Scientist: The target is the rhodanese-like domain-containing protein from Pontivivens ytuae.

Target sequence: MVAEANTVVEHIPAADALGLVEHPDVQFIDLRDVREVHREGHIPGDYHCPRGMLEFWLDPTSEYAKSVFQQDKKYVFYCAAGMRSALAARTAQEMGLRNVAHIEDGFAGWRAAGGPVKERLRIL

Starting minibinder sequence: GSLEIRNEFYDLYHEINDIYDIYEELMENGASKRELRRLARRVRRFIRKIRRFLRKYADENPEFRRYARRFLRYLRRLLRRIRRLIRQ

Structure prediction before any mutation:
Amino acid sequence: MVAEANTVVEHIPAADALGLVEHPDVQFIDLRDVREVHREGHIPGDYHCPRGMLEFWLDPTSEYAKSVFQQDKKYVFYCAAGMRSALAARTAQEMGLRNVAHIEDGFAGWRAAGGPVKERLRIL
Amino acid sequence: GSLEIRNEFYDLYHEINDIYDIYEELMENGASKRELRRLARRVRRFIRKIRRFLRKYADENPEFRRYARRFLRYLRRLLRRIRRLIRQ
């Protein structure tokens, strides 16, 4: 499933995506659980979209649609290791989201590449 | 029901993260009194939103009730801190 998704979704090594941080034409999408985010931090400028809400926030006809997904941007999905984000990015593409990619080695690869990390308030 | 509650909870989560980020930036870079008053108004408005969430859903989901109560405790402390900074 993940390997199949990567044949149809742009997948980027974290090391190659560092220059995209806070780029005005790029939106990183963090799919991780809130507890993962609070434990490990996140990519500066990202938008948190927990995996269970993705389809409802993406669909422009849904009452839950989020304007973040209605912009002319490159959407770079990520999770912890790149497996959930491969499948999520394929789903988003199938639903009509344009210019979709994901970080193939996830937040783990991001940390290993020395990418910038921002902390969330430790309240959960 | 369950989707509605989850969606509203994540709206609260996004807002508290935004408020936290704004506050940290102001403390790092120096804040004007105008900026502090603007943040205080946003915090007060958000406290009301969380109270509405609790009135609607607290009996339906104990986990979200606990998180929302934690948000309120943090925000009340934050608001007191902002008000002290305005008085300086």

Colleague: All structures and binding outcomes here are predictions from modelled interfaces, not measurements.

Scientist: Does L3F/E25D hurt the starting design's predicted binding?

Colleague: No, it is essentially unchanged. In binder helix 1, phenylalanine lies against target M53, F56 and Y64 just as leucine does, so this greasy patch seems to accept either. Position 25 makes no lasting contact with either acid. The starting design remains our reference, the best so far.

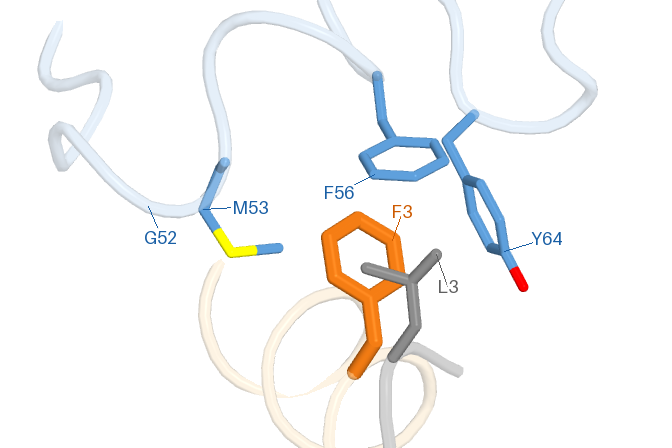
L3F beside target M53, F56 and Y64, with the old side chain in gray, the new one in orange and target residues in blue. Dashes in these pictures mark polar contacts in a single prediction; the description keeps to bonds found in a majority of the models.

Scientist: Tell me what E4D/R6K does to predicted affinity.

Colleague: It leaves it about the same. Binder D4 hydrogen-bonds to target Y64, which E4 only grazes, but sits near the like charge of target E63. Binder K6 loses most of arginine's contact with target M53. Gains and losses may cancel, and neither edit is kept.

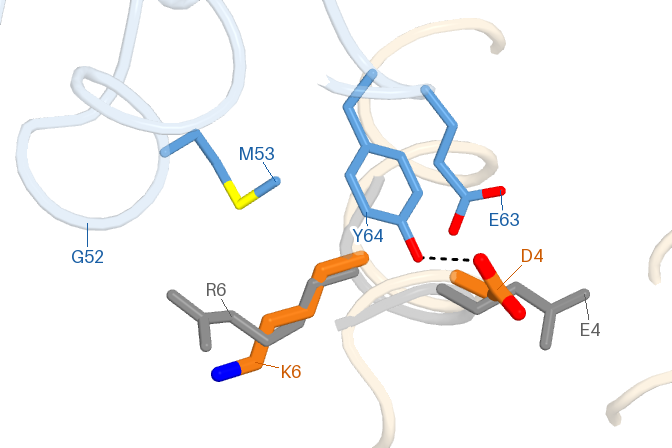
E4D/R6K with target M53, E63 and Y64.

Scientist: Can R81Y be regarded as beneficial for engaging the target?

Colleague: No, it is predicted to be inconsequential. Neither side chain at this helix 3 position stays in touch with the target, so the reference stands.

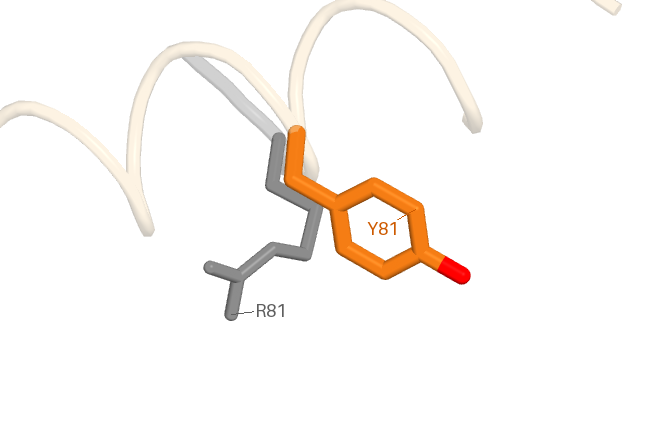
R81Y, with no target residue close enough to draw.

Scientist: Identify the impact of E4A on binding strength.

Colleague: Modelled strength is unaffected. Alanine, like glutamate, only brushes target Y64, suggesting that this side chain contributes little. We keep E4.

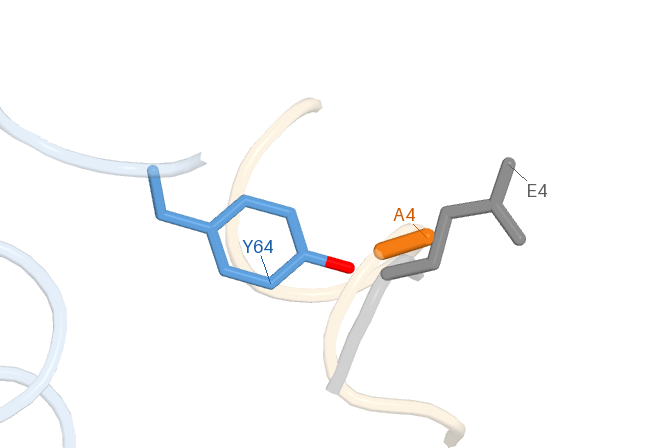
E4A beside target Y64.

Scientist: Categorise D21F/E63D: affinity-enhancing, affinity-reducing or affinity-neutral.

Colleague: Neutral, as predicted. Binder F21 rests on target K118, replacing salt bridges to K118 and R120. In binder helix 3, the shorter D63 gives up the bridge to target R35. Binder N17 gains a hydrogen bond to the backbone of target L121, but the contacts don't fully explain why the losses cost so little. The reference stays.

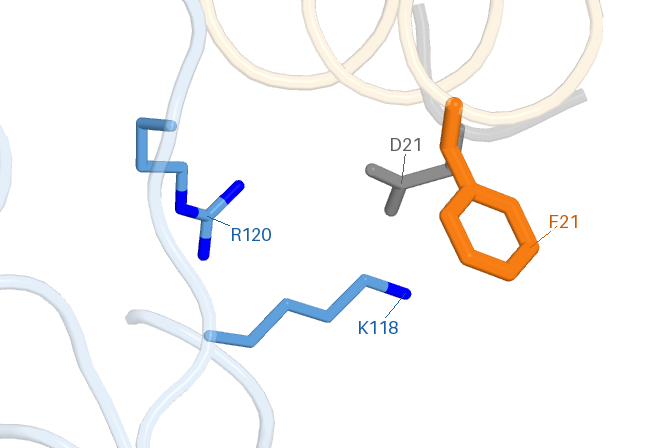
D21F with target K118 and R120.

Scientist: Does Y10G/Y67R hurt binding?

Colleague: Yes, predicted binding weakens. Binder Y10 covers target P50, M53 and W57, a hydrophobic surface that glycine cannot fill, and glycine also tends to destabilise helices. Binder R67 loses tyrosine's contact with target L124. Either edit could be responsible, and both are dropped.

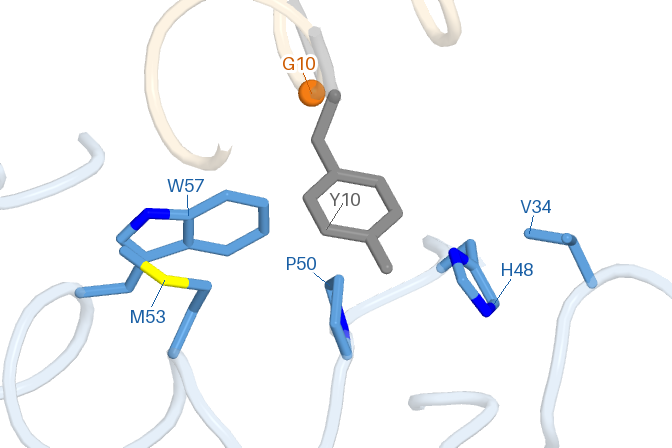
Y10G with target P50, M53 and W57.

Scientist: What does R6F/H14Y do to affinity?

Colleague: It lowers predicted affinity. Binder H14 lies against target Y47 and W57 and hydrogen-bonds to the backbone of target H48. Tyrosine retains only the Y47 contact, while binder F6 scarcely reaches target M53. The missing backbone bond is a plausible cost, though the edits come together. We keep neither.

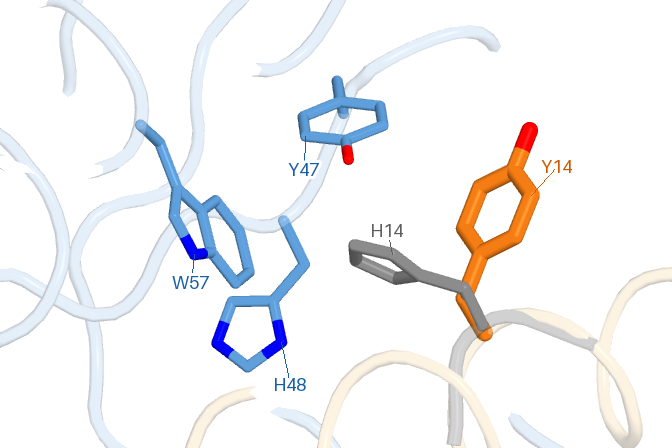
H14Y with target Y47, H48 and W57.

Scientist: Is H14L/R70V beneficial for engagement?

Colleague: No, it is predicted to be detrimental. Binder L14 preserves the contacts with target Y47 and W57, but its side chain cannot hydrogen-bond to the H48 backbone. Binder V70 settles against target I123, which arginine only skims. The pair is discarded, and hints again that position 14 needs a polar group.

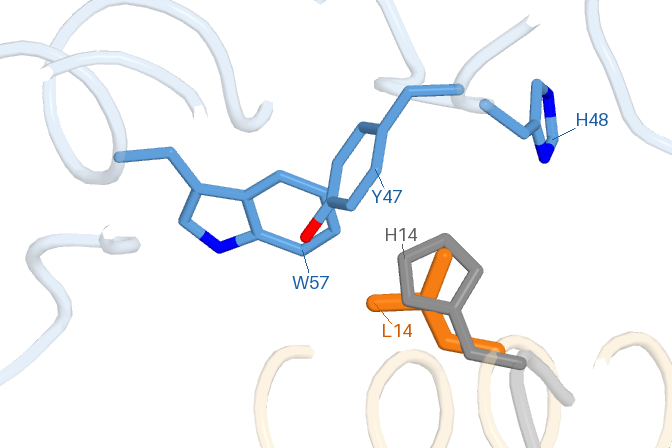
H14L with target Y47, H48 and W57.

Scientist: How does Y13E/Y74T affect binding strength?

Colleague: Predicted strength increases greatly. Binder Y13 lies against target V34, H38 and H48 but hydrogen-bonds only to H38, whereas glutamate bonds to both histidines. Binder T74 largely withdraws from tyrosine's contacts with target L121 and I123. Elsewhere, binder F9 meets target V34, binder H14 bonds to target Y47, and binder E24 bridges to target K118. A carboxylate plausibly suits the histidines, but the credit belongs to the pair. This candidate becomes the reference.

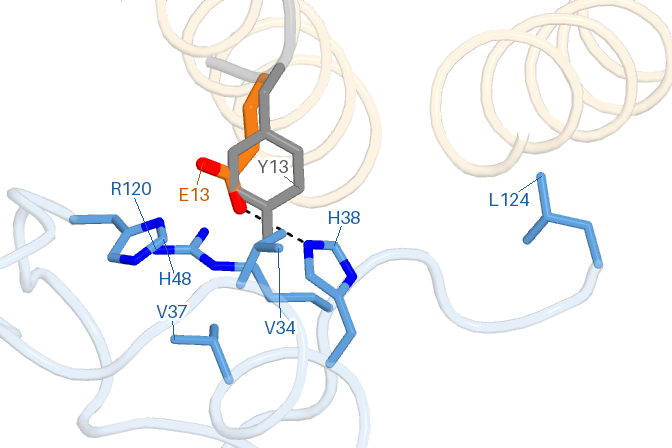
Y13E with target V34, H38, H48 and R120.

Scientist: Which category fits L3Y/I16W?

Colleague: Affinity-reducing, in the model. Binder Y3 keeps leucine's contacts with target M53, F56 and Y64. Binder W16 retains isoleucine's contact with target L121, reaches I123 and hydrogen-bonds to the R120 backbone. These contacts don't explain the decline, and neither edit is carried forward.

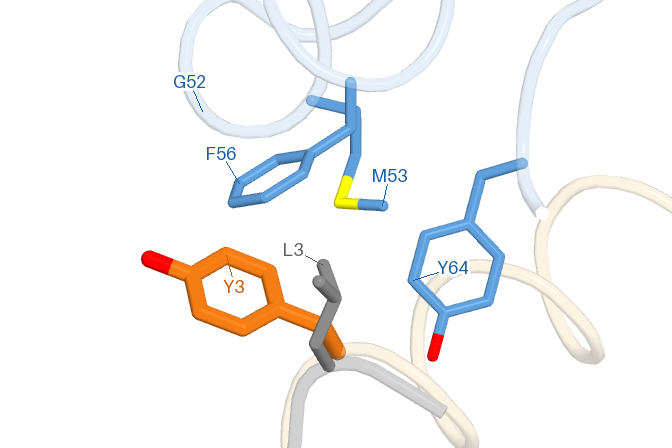
L3Y with target M53, F56 and Y64.

Scientist: Does E13K hurt binding?

Colleague: Yes, predicted binding falls sharply. Lysine rests on target V34 and loses glutamate's hydrogen bonds to target H38 and H48. With target R120 also nearby, this site probably disfavors a positive charge. E13 stays.

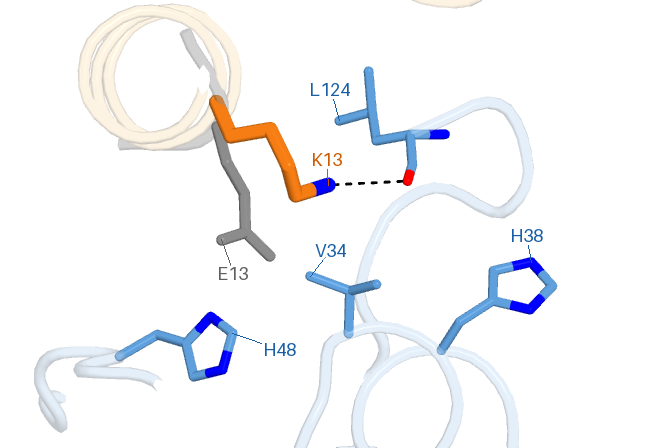
E13K with target V34, H38 and H48.

Scientist: Tell me what L3Y/F71E does to affinity.

Colleague: It lowers it greatly, by prediction. Binder Y3 again keeps the same neighbors. In helix 3, E71 trades phenylalanine's contact with target L121 for a salt bridge to target R120. Binder I16 also leaves L121, and binder E13 loses its bond to target H38 while gaining a bridge to R120. Uncovering L121 may outweigh the new charge pairs, though L3Y could contribute. The reference holds.

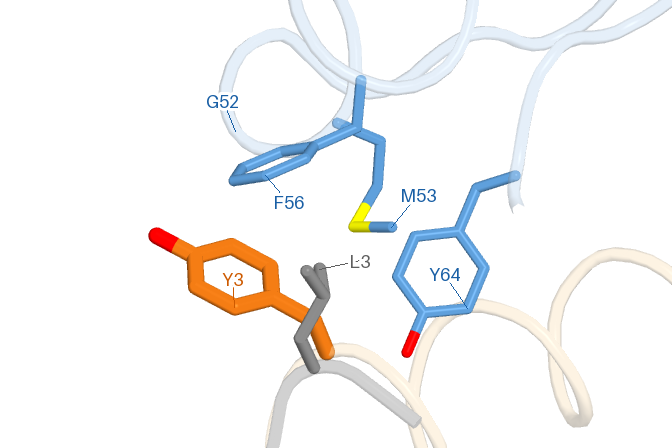
L3Y, from the L3Y/F71E candidate, with target M53, F56 and Y64.

Scientist: Can Y67R alone be regarded as beneficial?

Colleague: No, it is predicted to be strongly detrimental. In this reference, binder Y67 sits against target V34 and H38. Arginine makes only glancing contact with target V34 and L124, the binder shifts, and its E13 loses the bond to target H38. The ring probably helps seat the binder, and a positive charge near target R35 may be unwelcome. We retain Y67.

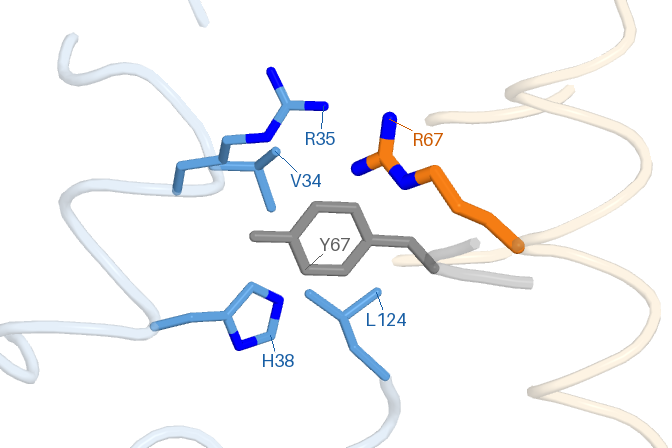
Y67R with target V34, R35, H38 and L124.

Scientist: Identify the impact of E13Q.

Colleague: Computed binding strength decreases. Glutamine still hydrogen-bonds to target H38 and H48, though it no longer nestles against H48. Since it is nearly glutamate's shape, the missing charge is the likely cause. That fits the predicted order of acid, then amide, then lysine, so E13 remains.

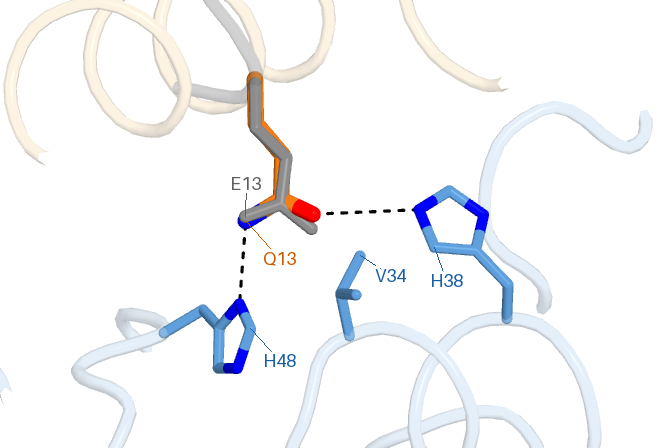
E13Q with target V34, H38 and H48.

Scientist: How would you categorise E24R/E63T?

Colleague: As predicted to reduce affinity. Binder R24 loses the salt bridge to target K118 and merely grazes target E119, while binder T63 loses the bridge to target R35. The binder also shifts, and its E13 lets go of target H48. Removing both acids plausibly loosens the fit to this basic surface, but their shares can't be separated. Both edits are dropped.

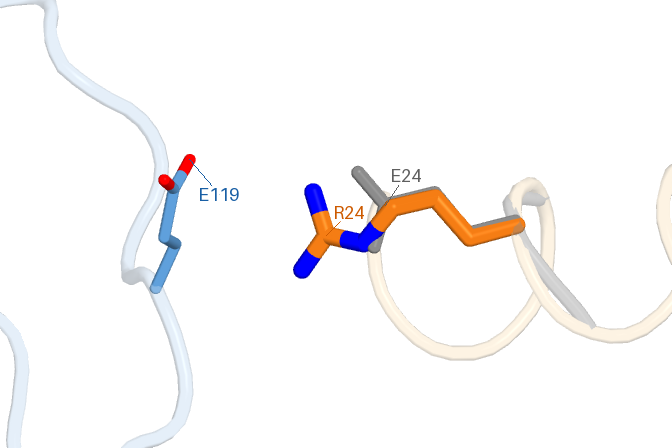
E24R near target E119, with the old binder laid onto the new pose.

Scientist: Does E4G/Y67W hurt binding?

Colleague: Yes, in the prediction it does. Binder G4, like E4, hardly meets target Y64. Binder W67 lies against target R35 and L124 instead of V34 and H38, and binder E13 again releases target H48. The larger ring may fit poorly, or glycine may weaken helix 1. The reference is unchanged.

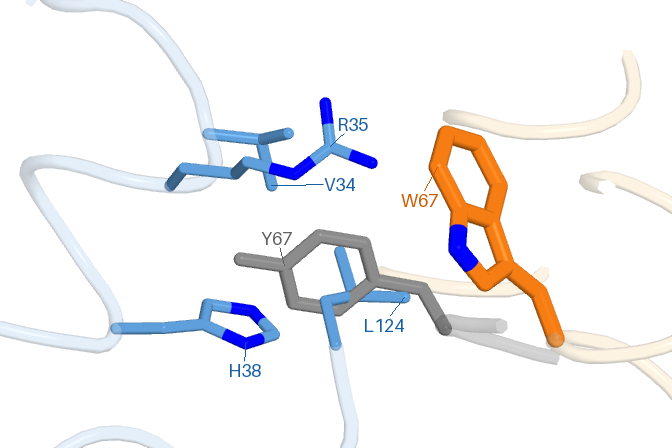
Y67W with target V34, R35, H38 and L124.

Scientist: What does H14N do to affinity?

Colleague: It raises predicted affinity. Asparagine gives up histidine's contact with target W57 and its hydrogen bond to target Y47, but still lies against Y47, keeps the bond to the H48 backbone and adds one to target R120. The backbone of binder E13 also bonds to R120. A compact amide that both donates and accepts hydrogen bonds seems to suit this spot, consistent with tyrosine and leucine losing the H48 bond. This is the new reference.

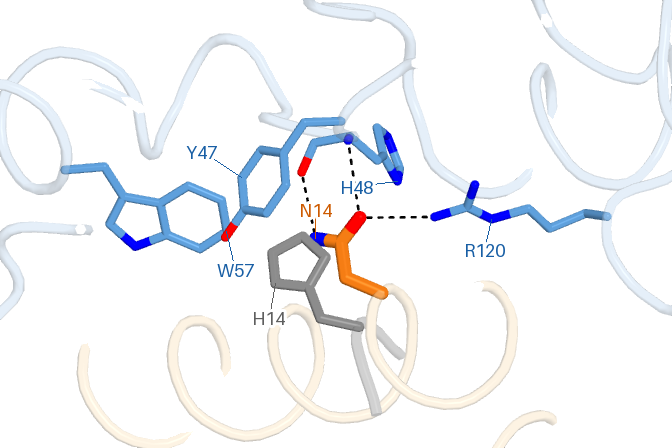
H14N with target Y47, H48, W57 and R120.

Scientist: Is E63K beneficial for engaging the target?

Colleague: No, it is expected to be very detrimental. Binder E63 lies along target R35 and forms a salt bridge with it, whereas lysine finds no stable partner. Binder N17 also loses a hydrogen bond to target H42. The earlier candidate containing E63D lost the bridge with little effect, so charge repulsion may add to the damage here. We keep E63.

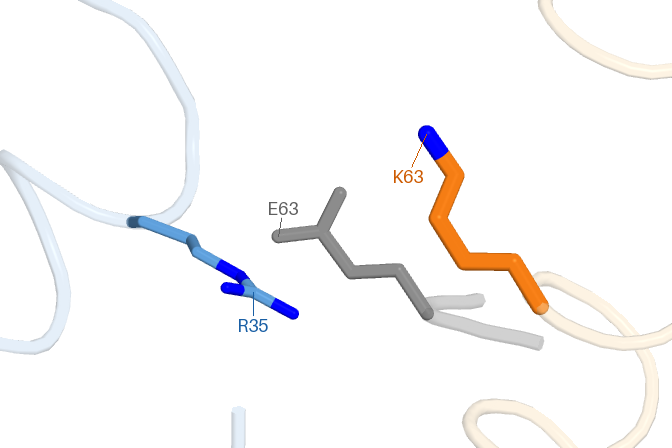
E63K beside target R35.

Scientist: Identify the impact of D21Y on binding strength.

Colleague: Modelled strength decreases steeply. Binder D21 now bridges to target K118 and R122. Tyrosine hydrogen-bonds to target E22 and lies against P44, G45 and K118, but forfeits the salt bridges, and the binder's N17 bond to target H42 disappears. The earlier candidate with D21F tolerated a ring, so the acid's importance may depend on the polar network formed since then. D21 stays.

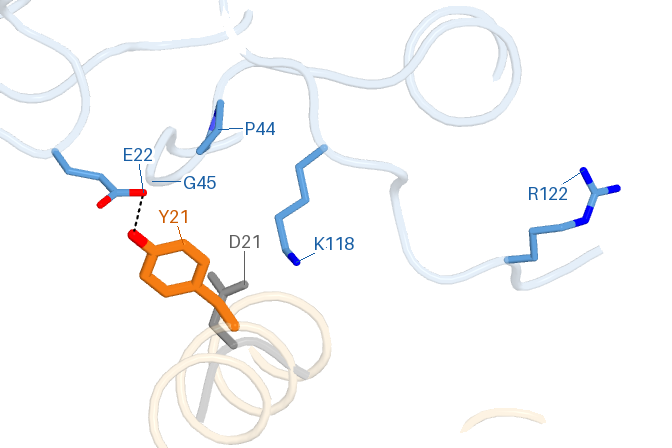
D21Y with target E22, P44, G45, K118 and R122.

Scientist: Which design is best overall?

Colleague: The one carrying Y13E/H14N/Y74T. It is predicted to bind far better than the start, with a confidently modelled interface.

Final sequence: GSLEIRNEFYDLENEINDIYDIYEELMENGASKRELRRLARRVRRFIRKIRRFLRKYADENPEFRRYARRFLRTLRRLLRRIRRLIRQ

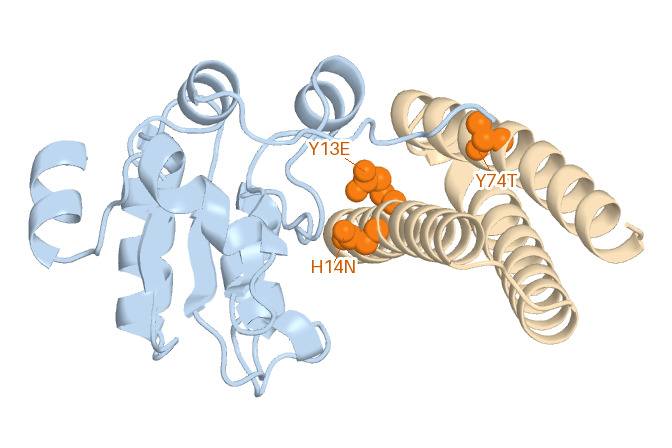
The final complex, with the target in pale blue, the binder in pale orange and side chains that differ from the start as orange spheres.

Scientist: What does this target want from a binder?

Colleague: The predictions favor a first helix that runs from hydrophobic to polar contacts. Binder L3 and Y10 cover the patch formed by target P50, M53, F56, W57 and Y64, with phenylalanine apparently tolerated at 3. Beside them, binder N7 and D11 engage target K66.

In the middle, they favor glutamate at binder position 13 for target H38, H48 and R120, and a small amide at 14 for the target's H48 backbone and R120. Further along, binder N17 bonds to target H42 and R122, and acids at binder positions 21 and 24 pair with target K118 and R122.

Helix 3 does best with an acid at 63 facing target R35, tyrosine at 67 against target V34 and H38, and a hydrophobic ring at 71 that joins binder I16 on target L121. Binder positions 4, 25 and 81 appear to offer little.

The clearest things to avoid are positive charge at binder positions 13, 63 and 67, and replacing the acid at 21 with tyrosine once its polar network is in place. Glycine at 10, bulky or greasy side chains at 14 and an acid at 71 also look unfavorable, though each appears only alongside another edit.